# Shaping a nanobody against a helix-turn-helix protein

A histidine, the second of an adjacent pair, sits on a helix near the tail of this target, a helix-turn-helix protein from Pseudomonadota. Histidine offers a binder both a flat ring to lean against and nitrogens for hydrogen bonding.

The target sequence: MEITWADRIKALEQRGWSLTEIGRAIGKSPQTVSDIKQGRTKEPGGMAAVQLHHLYATGAKPAGAAA

The starting binder, a 126-residue nanobody: EVQLVESGGGLVQPGGSLRLSCAASGRTSSIAIMAWYRQAPGKGRELVAGITYNGFTYYADSVKGRFTISRDNAKNTLYLQMNSLRPEDTAVYYCVAIDESSVSGRYGTVDEKGYWGQGTLVTVSS

Every structure and binding outcome here is computed rather than measured. Residues are numbered sequentially along each chain, not by an antibody scheme, and CDR1, CDR2 and CDR3 are the nanobody's variable loops. Each round makes one or more swaps in the current lead, the best binder so far. At first that is the starting design, which cannot be placed on the target with confidence.

## Round 1: Y53F

Is Y53F good or bad for binding? Neither, by prediction. The swap removes the hydroxyl from a CDR2 tyrosine. The binder has no reliable placement either way, so there are no contacts to compare, and the starting design remains the current lead.

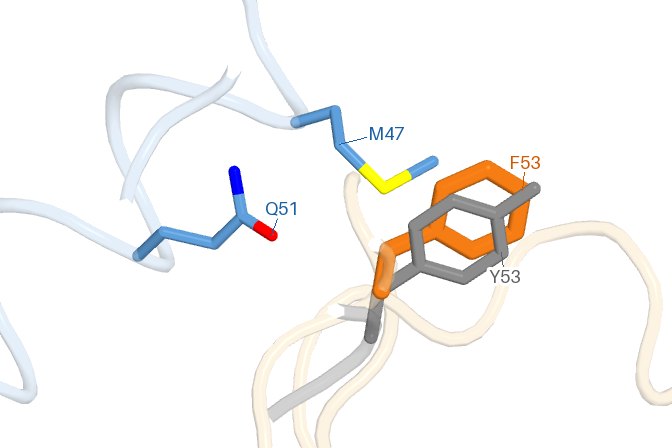
The Y53F swap, with the old side chain in gray, the new one in orange and target residues M47 and Q51 in blue. Dashes in these pictures mark polar contacts in a single prediction; the discussion ignores those that don't recur across predictions.

## Round 2: I33V+Y53F+Y107K

Is the I33V+Y53F+Y107K variant predicted to bind more strongly? Yes, and it takes up a defined position. In CDR1, V33 rests against target Q51 and H54. In CDR2, F53 lies on target M47 and has a backbone hydrogen bond to target Q51. In CDR3, K107 just grazes target E2.

Y53F did little alone, but the credit cannot be divided further. All three swaps carry forward.

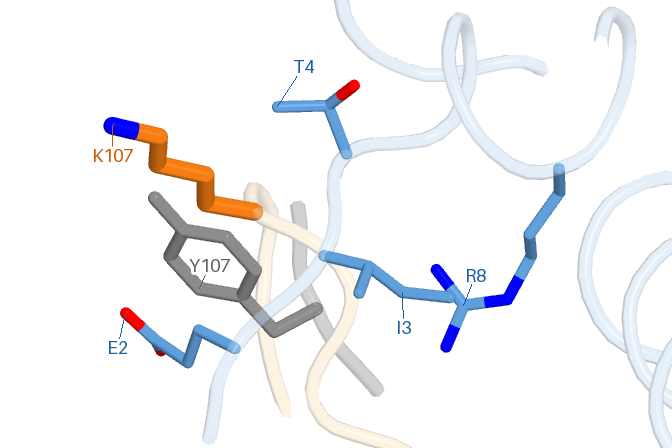
The Y107K swap beside target E2, I3, T4 and R8.

## Round 3: Y59R

Does the nanobody bind better with Y59R? Yes, it is predicted to. The CDR2 tyrosine had no lasting contact, whereas arginine lies against target K61 and the two backbones hydrogen-bond. Binder L47 and F56 also reach target A60 and P62, respectively. The backbone bond to target Q51 passes from binder F53 to A32, and binder V103 leaves target A49.

Arginine and lysine are both positive, so the gain probably reflects a closer fit along the target's tail loop. Y59R joins the current lead.

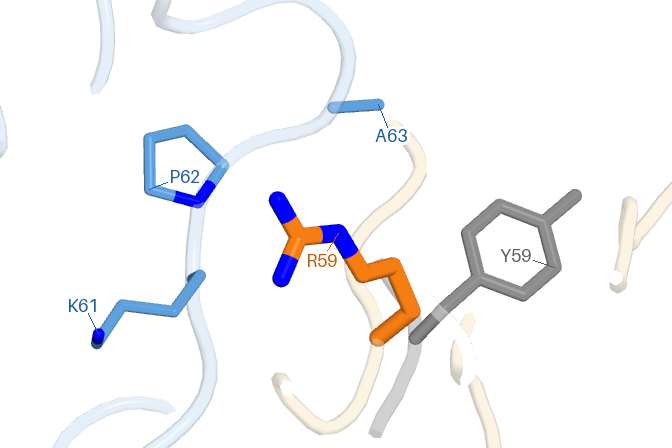
The Y59R swap with target K61, P62 and A63.

## Round 4: S30Y

What is the expected effect of S30Y? Binding is likely impaired. Serine and tyrosine alike only brush target M47 from CDR1, so the large ring adds little. Binder A32 loses its backbone bond to target Q51, which may outweigh binder V103 regaining target A49. The serine stays.

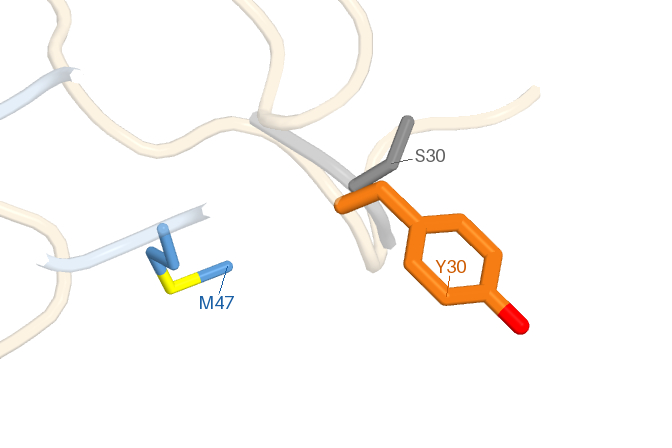
The S30Y swap near target M47.

## Round 5: T57V

Is T57V good or bad for binding? Bad, the prediction says. In CDR2, T57 forms a backbone-to-backbone hydrogen bond with target A63, and with valine the binder's placement becomes uncertain. Valine is about the same shape, with a methyl replacing the hydroxyl, and the contacts do not explain why that matters. The swap is dropped.

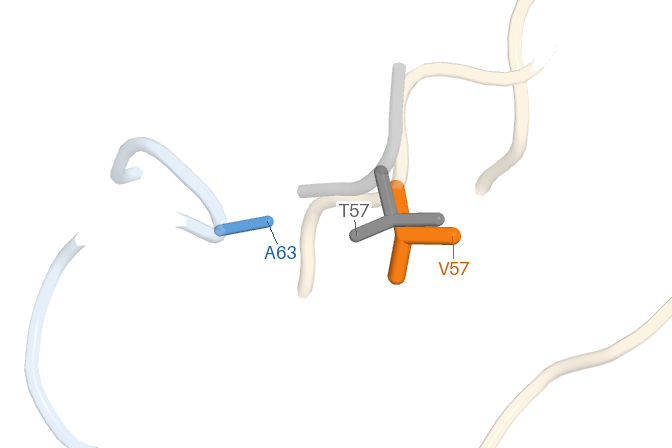
The T57V swap beside target A63.

## Round 6: Y58H

Is the Y58H variant predicted to bind more strongly? No, it appears weaker. In CDR2, Y58 nestles among target W17, H54, L55 and A60 and hydrogen-bonds to that H54. Histidine bonds to target H54 and T58 but no longer reaches W17 or L55.

Elsewhere, hydrogen bonds come and go, and binder L47 loses target A60. The smaller, more polar ring seems to cover this hydrophobic patch less well. Tyrosine is retained.

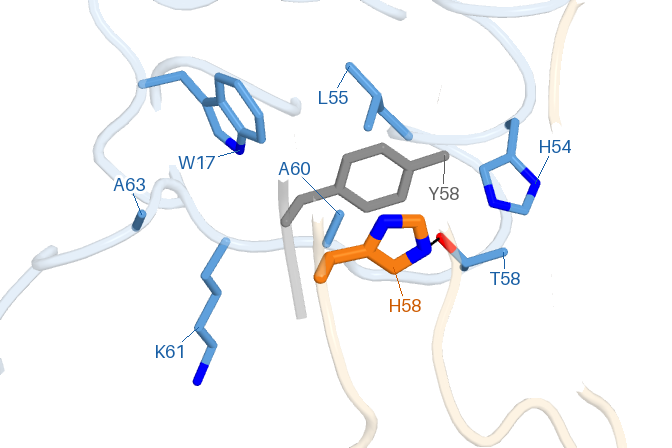
The Y58H swap among target residues including W17, H54, L55, T58 and A60.

## Round 7: I98Q

Does the nanobody bind better with I98Q? No, predicted binding is far worse. In CDR3, I98 presses against target V50 and H54, while the glutamine variant finds no dependable position. A polar amide is probably a poor replacement for hydrocarbon against a valine and a histidine ring. The current lead keeps isoleucine.

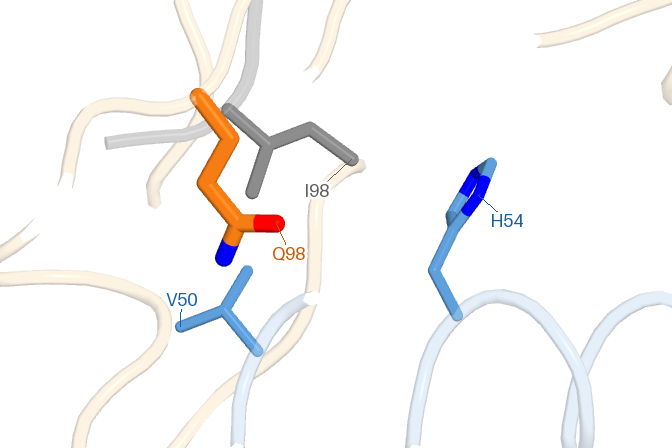
The I98Q variant laid onto the earlier design's pose, with target V50 and H54.

## Round 8: A32Y

How is A32Y expected to compare with the current lead? Binding is likely much impaired. In CDR1, A32 sits against target M47 and V50, with its backbone bonded to target Q51. With tyrosine, no convincing complex emerges. The backbone's close approach suggests there is no room for a large ring, and alanine stays.

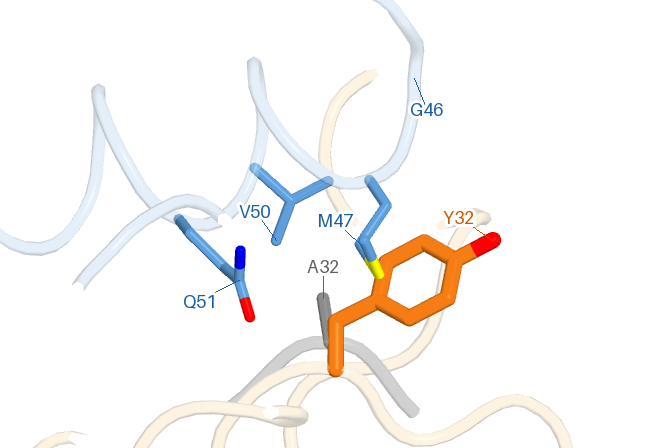
The A32Y swap with target G46, M47, V50 and Q51.

## Round 9: T109S

Is T109S good or bad for binding? Neither, as modelled. This CDR3 threonine has no consistent partner, and serine only skims target E2. Losing a methyl at the fringe of the interface seems to matter little, and the current lead is unchanged.

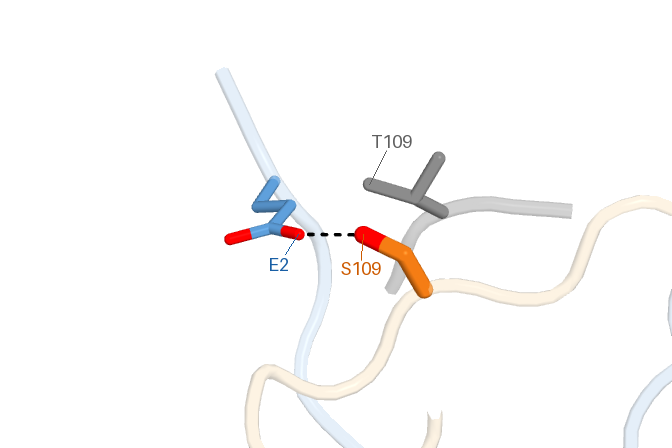
The T109S swap near target E2.

## Round 10: V33I+R59Y+T109S

Is V33I+R59Y+T109S predicted to strengthen binding? No, it appears to weaken it. Binder I33 keeps target Q51 and H54 and adds V50, while binder S109 makes no stable contact. Tyrosine at 59 gives up both the backbone bond and the packing with target K61, and target A60 and P62 slip away from binder L47 and F56.

This undoes much of round 3, making R59Y the natural suspect, though this variant does not isolate it. None of the swaps is kept.

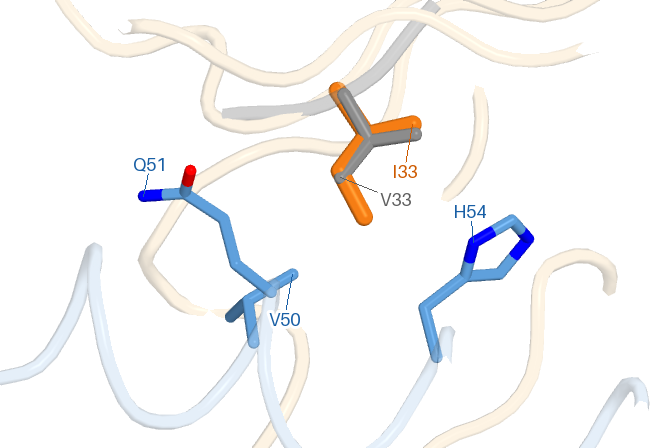
The V33I swap with target V50, Q51 and H54.

## Round 11: T57P

Does the nanobody bind better with T57P? Yes, computed binding improves. Proline keeps the backbone bond to target A63 and adds close contact with target A63 and G64. Among other shifts, binder R59 also reaches target A63, and binder Y37 trades its hydrogen bond to target H54 for packing.

Proline's ring restricts the backbone and may hold CDR2 in a shape that suits the target's tail, which valine would not enforce. T57P enters the current lead.

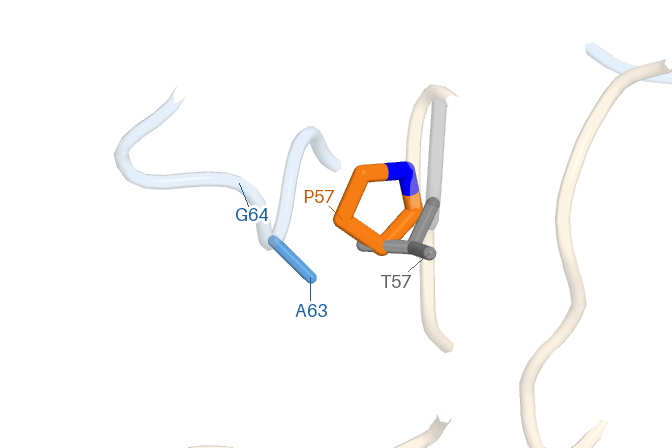
The T57P swap beside target A63 and G64.

## Round 12: E100Y

What is the expected effect of E100Y? Binding is likely improved. The CDR3 glutamate touches target M47, while tyrosine spans target M47 and V50. An aromatic ring plausibly suits these nonpolar side chains better than a charged carboxylate does.

Binder F53 regains its backbone bond to target Q51, although binder A32, T52 and V110 lose some packing. E100Y carries forward.

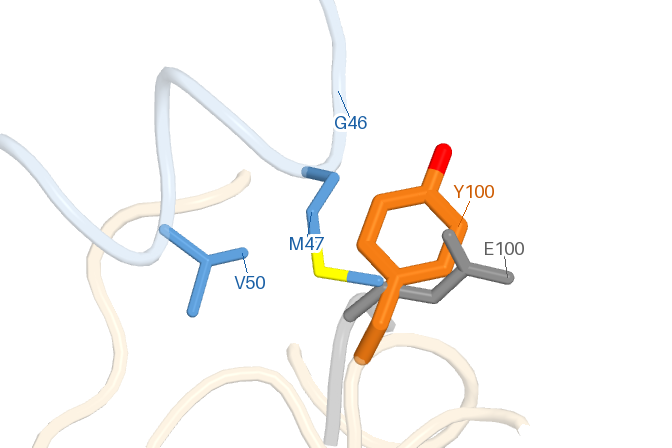
The E100Y swap with target G46, M47 and V50.

## Round 13: R59E

Is R59E good or bad for binding? Bad, according to the prediction. Glutamate preserves the backbone bond to target K61 and the contact with target A63, but no longer lies against the lysine, which binder D61 now touches.

Charge alone would favor an acid beside a lysine. Arginine's longer side chain apparently offers more through packing, and it stays.

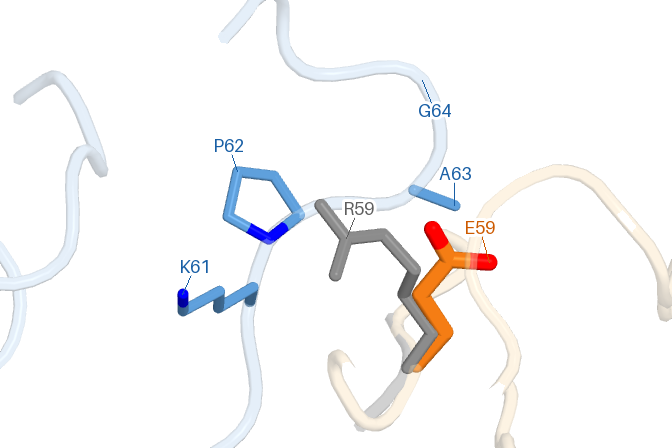
The R59E swap with target K61, P62, A63 and G64.

## Round 14: Y58D

Is the Y58D variant predicted to bind more strongly? No, it appears far weaker. Without the tyrosine ring against target W17, H54, L55 and A60, the binder cannot be placed reliably. Aspartate is short, charged and costly to bury. Together with the milder setback from histidine, this suggests the patch wants a large aromatic ring. Y58 remains.

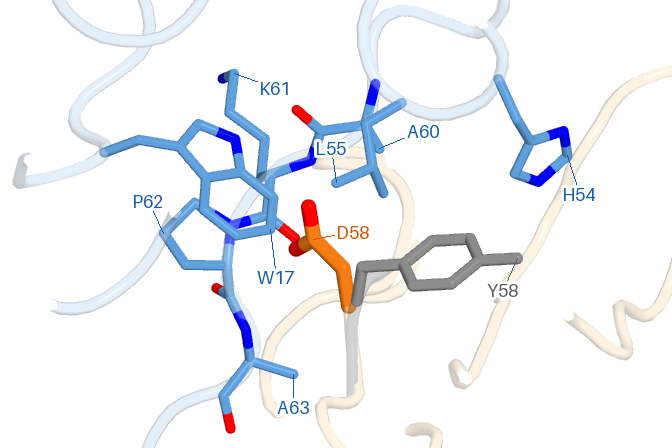
The Y58D variant laid onto the earlier design's pose, with target residues including W17, H54, L55 and A60.

## Round 15: P57T

Does the nanobody bind better with P57T? No, it is predicted to be far worse. Threonine holds the backbone bond to target A63 but loses the snug fit against it, and binder R59 stops resting on target K61. The backbone bond to target Q51 shifts from binder F53 to A32.

The reversal supports the idea that proline organizes this stretch, though the contacts hardly explain so large a drop. Proline is kept.

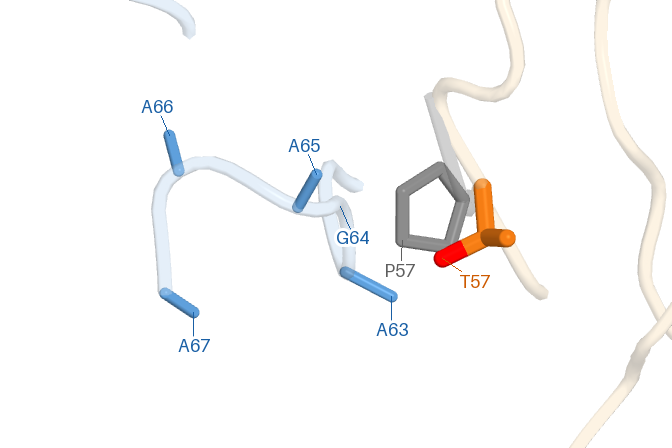
The P57T swap along target residues A63 through A67.

## Round 16: R59Y

How is R59Y expected to compare with the current lead? Binding is likely much impaired. Tyrosine still touches target A63 but loses its hold on target K61, backbone bond included. Binder P57 also loses its backbone bond to target A63.

New contacts with target Q51 and H54 do not compensate. With this swap now isolated, backbone pairing along the tail looks central, and arginine stays.

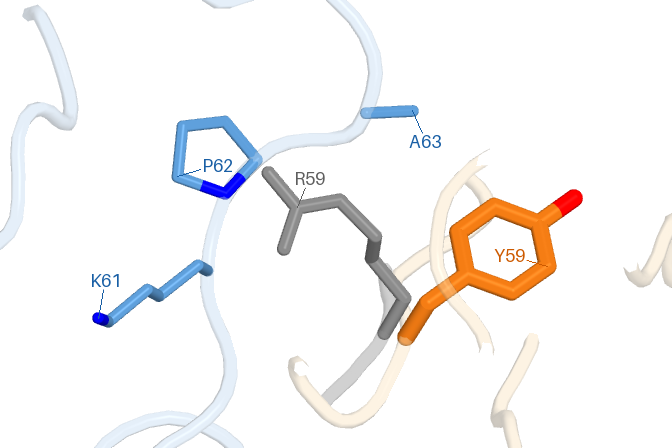
The R59Y swap with target K61, P62 and A63.

## Round 17: T52V+I98W+Y100D

Is T52V+I98W+Y100D good or bad for binding? Very bad, by prediction, with no trustworthy placement left. In the current lead, T52 in CDR2 touches target A25 and hydrogen-bonds to its backbone, I98 meets target H54, and Y100 covers target M47 and V50.

Valine removes a hydroxyl, tryptophan adds bulk, and aspartate brings charge to a nonpolar surface. Any of these could be responsible, and all are discarded.

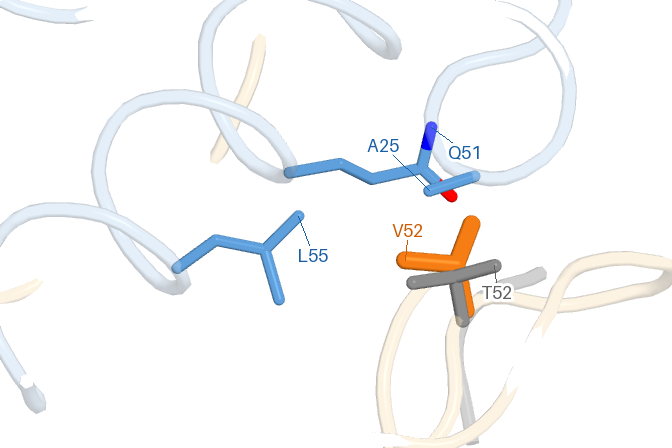
The T52V swap, with the variant laid onto the earlier design's pose beside target A25, Q51 and L55.

## What this target wants from a binder

The best design is the one from round 12, carrying I33V+Y53F+T57P+Y59R+E100Y+Y107K. It is predicted to bind far better than the start, with moderate confidence in the modelled interface.

Its sequence: EVQLVESGGGLVQPGGSLRLSCAASGRTSSIAVMAWYRQAPGKGRELVAGITFNGFPYRADSVKGRFTISRDNAKNTLYLQMNSLRPEDTAVYYCVAIDYSSVSGRKGTVDEKGYWGQGTLVTVSS

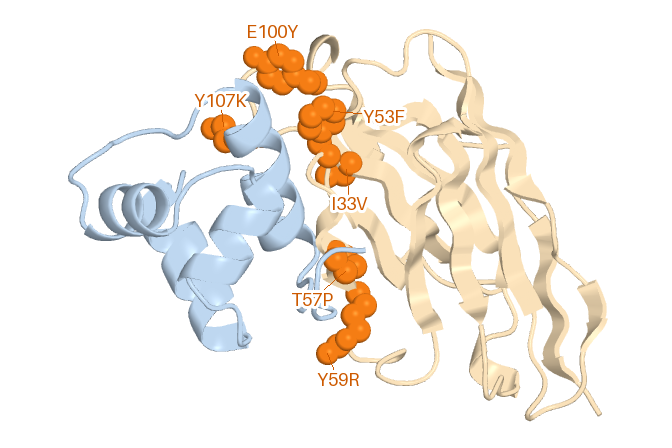
The whole final complex, with the target in pale blue, the binder in pale orange and side chains that differ from the start as orange spheres.

The predictions favor a CDR2 that pairs backbone to backbone with the target's tail at K61 and A63. Of the residues tried, rigid proline at binder position 57 and long arginine at 59 support this best. Between them, a large aromatic, Y58, covers target W17, H54, L55 and A60. Binder F56 and N54 add packing and hydrogen bonds, respectively, though neither is tested.

Along the target helix bearing M47, V50, Q51 and H54, the predictions favor largely nonpolar binder side chains of fitting size: small A32, branched V33 and I98, and aromatic F53 and Y100. Salt bridges join binder D61 to target K61 and binder K107 to target E2, but their separate value is unknown.

In the binder, the predictions argue against bulky rings at 30 and 32, threonine or valine at 57, smaller polar residues at 58, tyrosine or glutamate at 59, a polar amide at 98 and glutamate at 100. On this surface, they reward close packing and backbone fit more clearly than simple charge matching.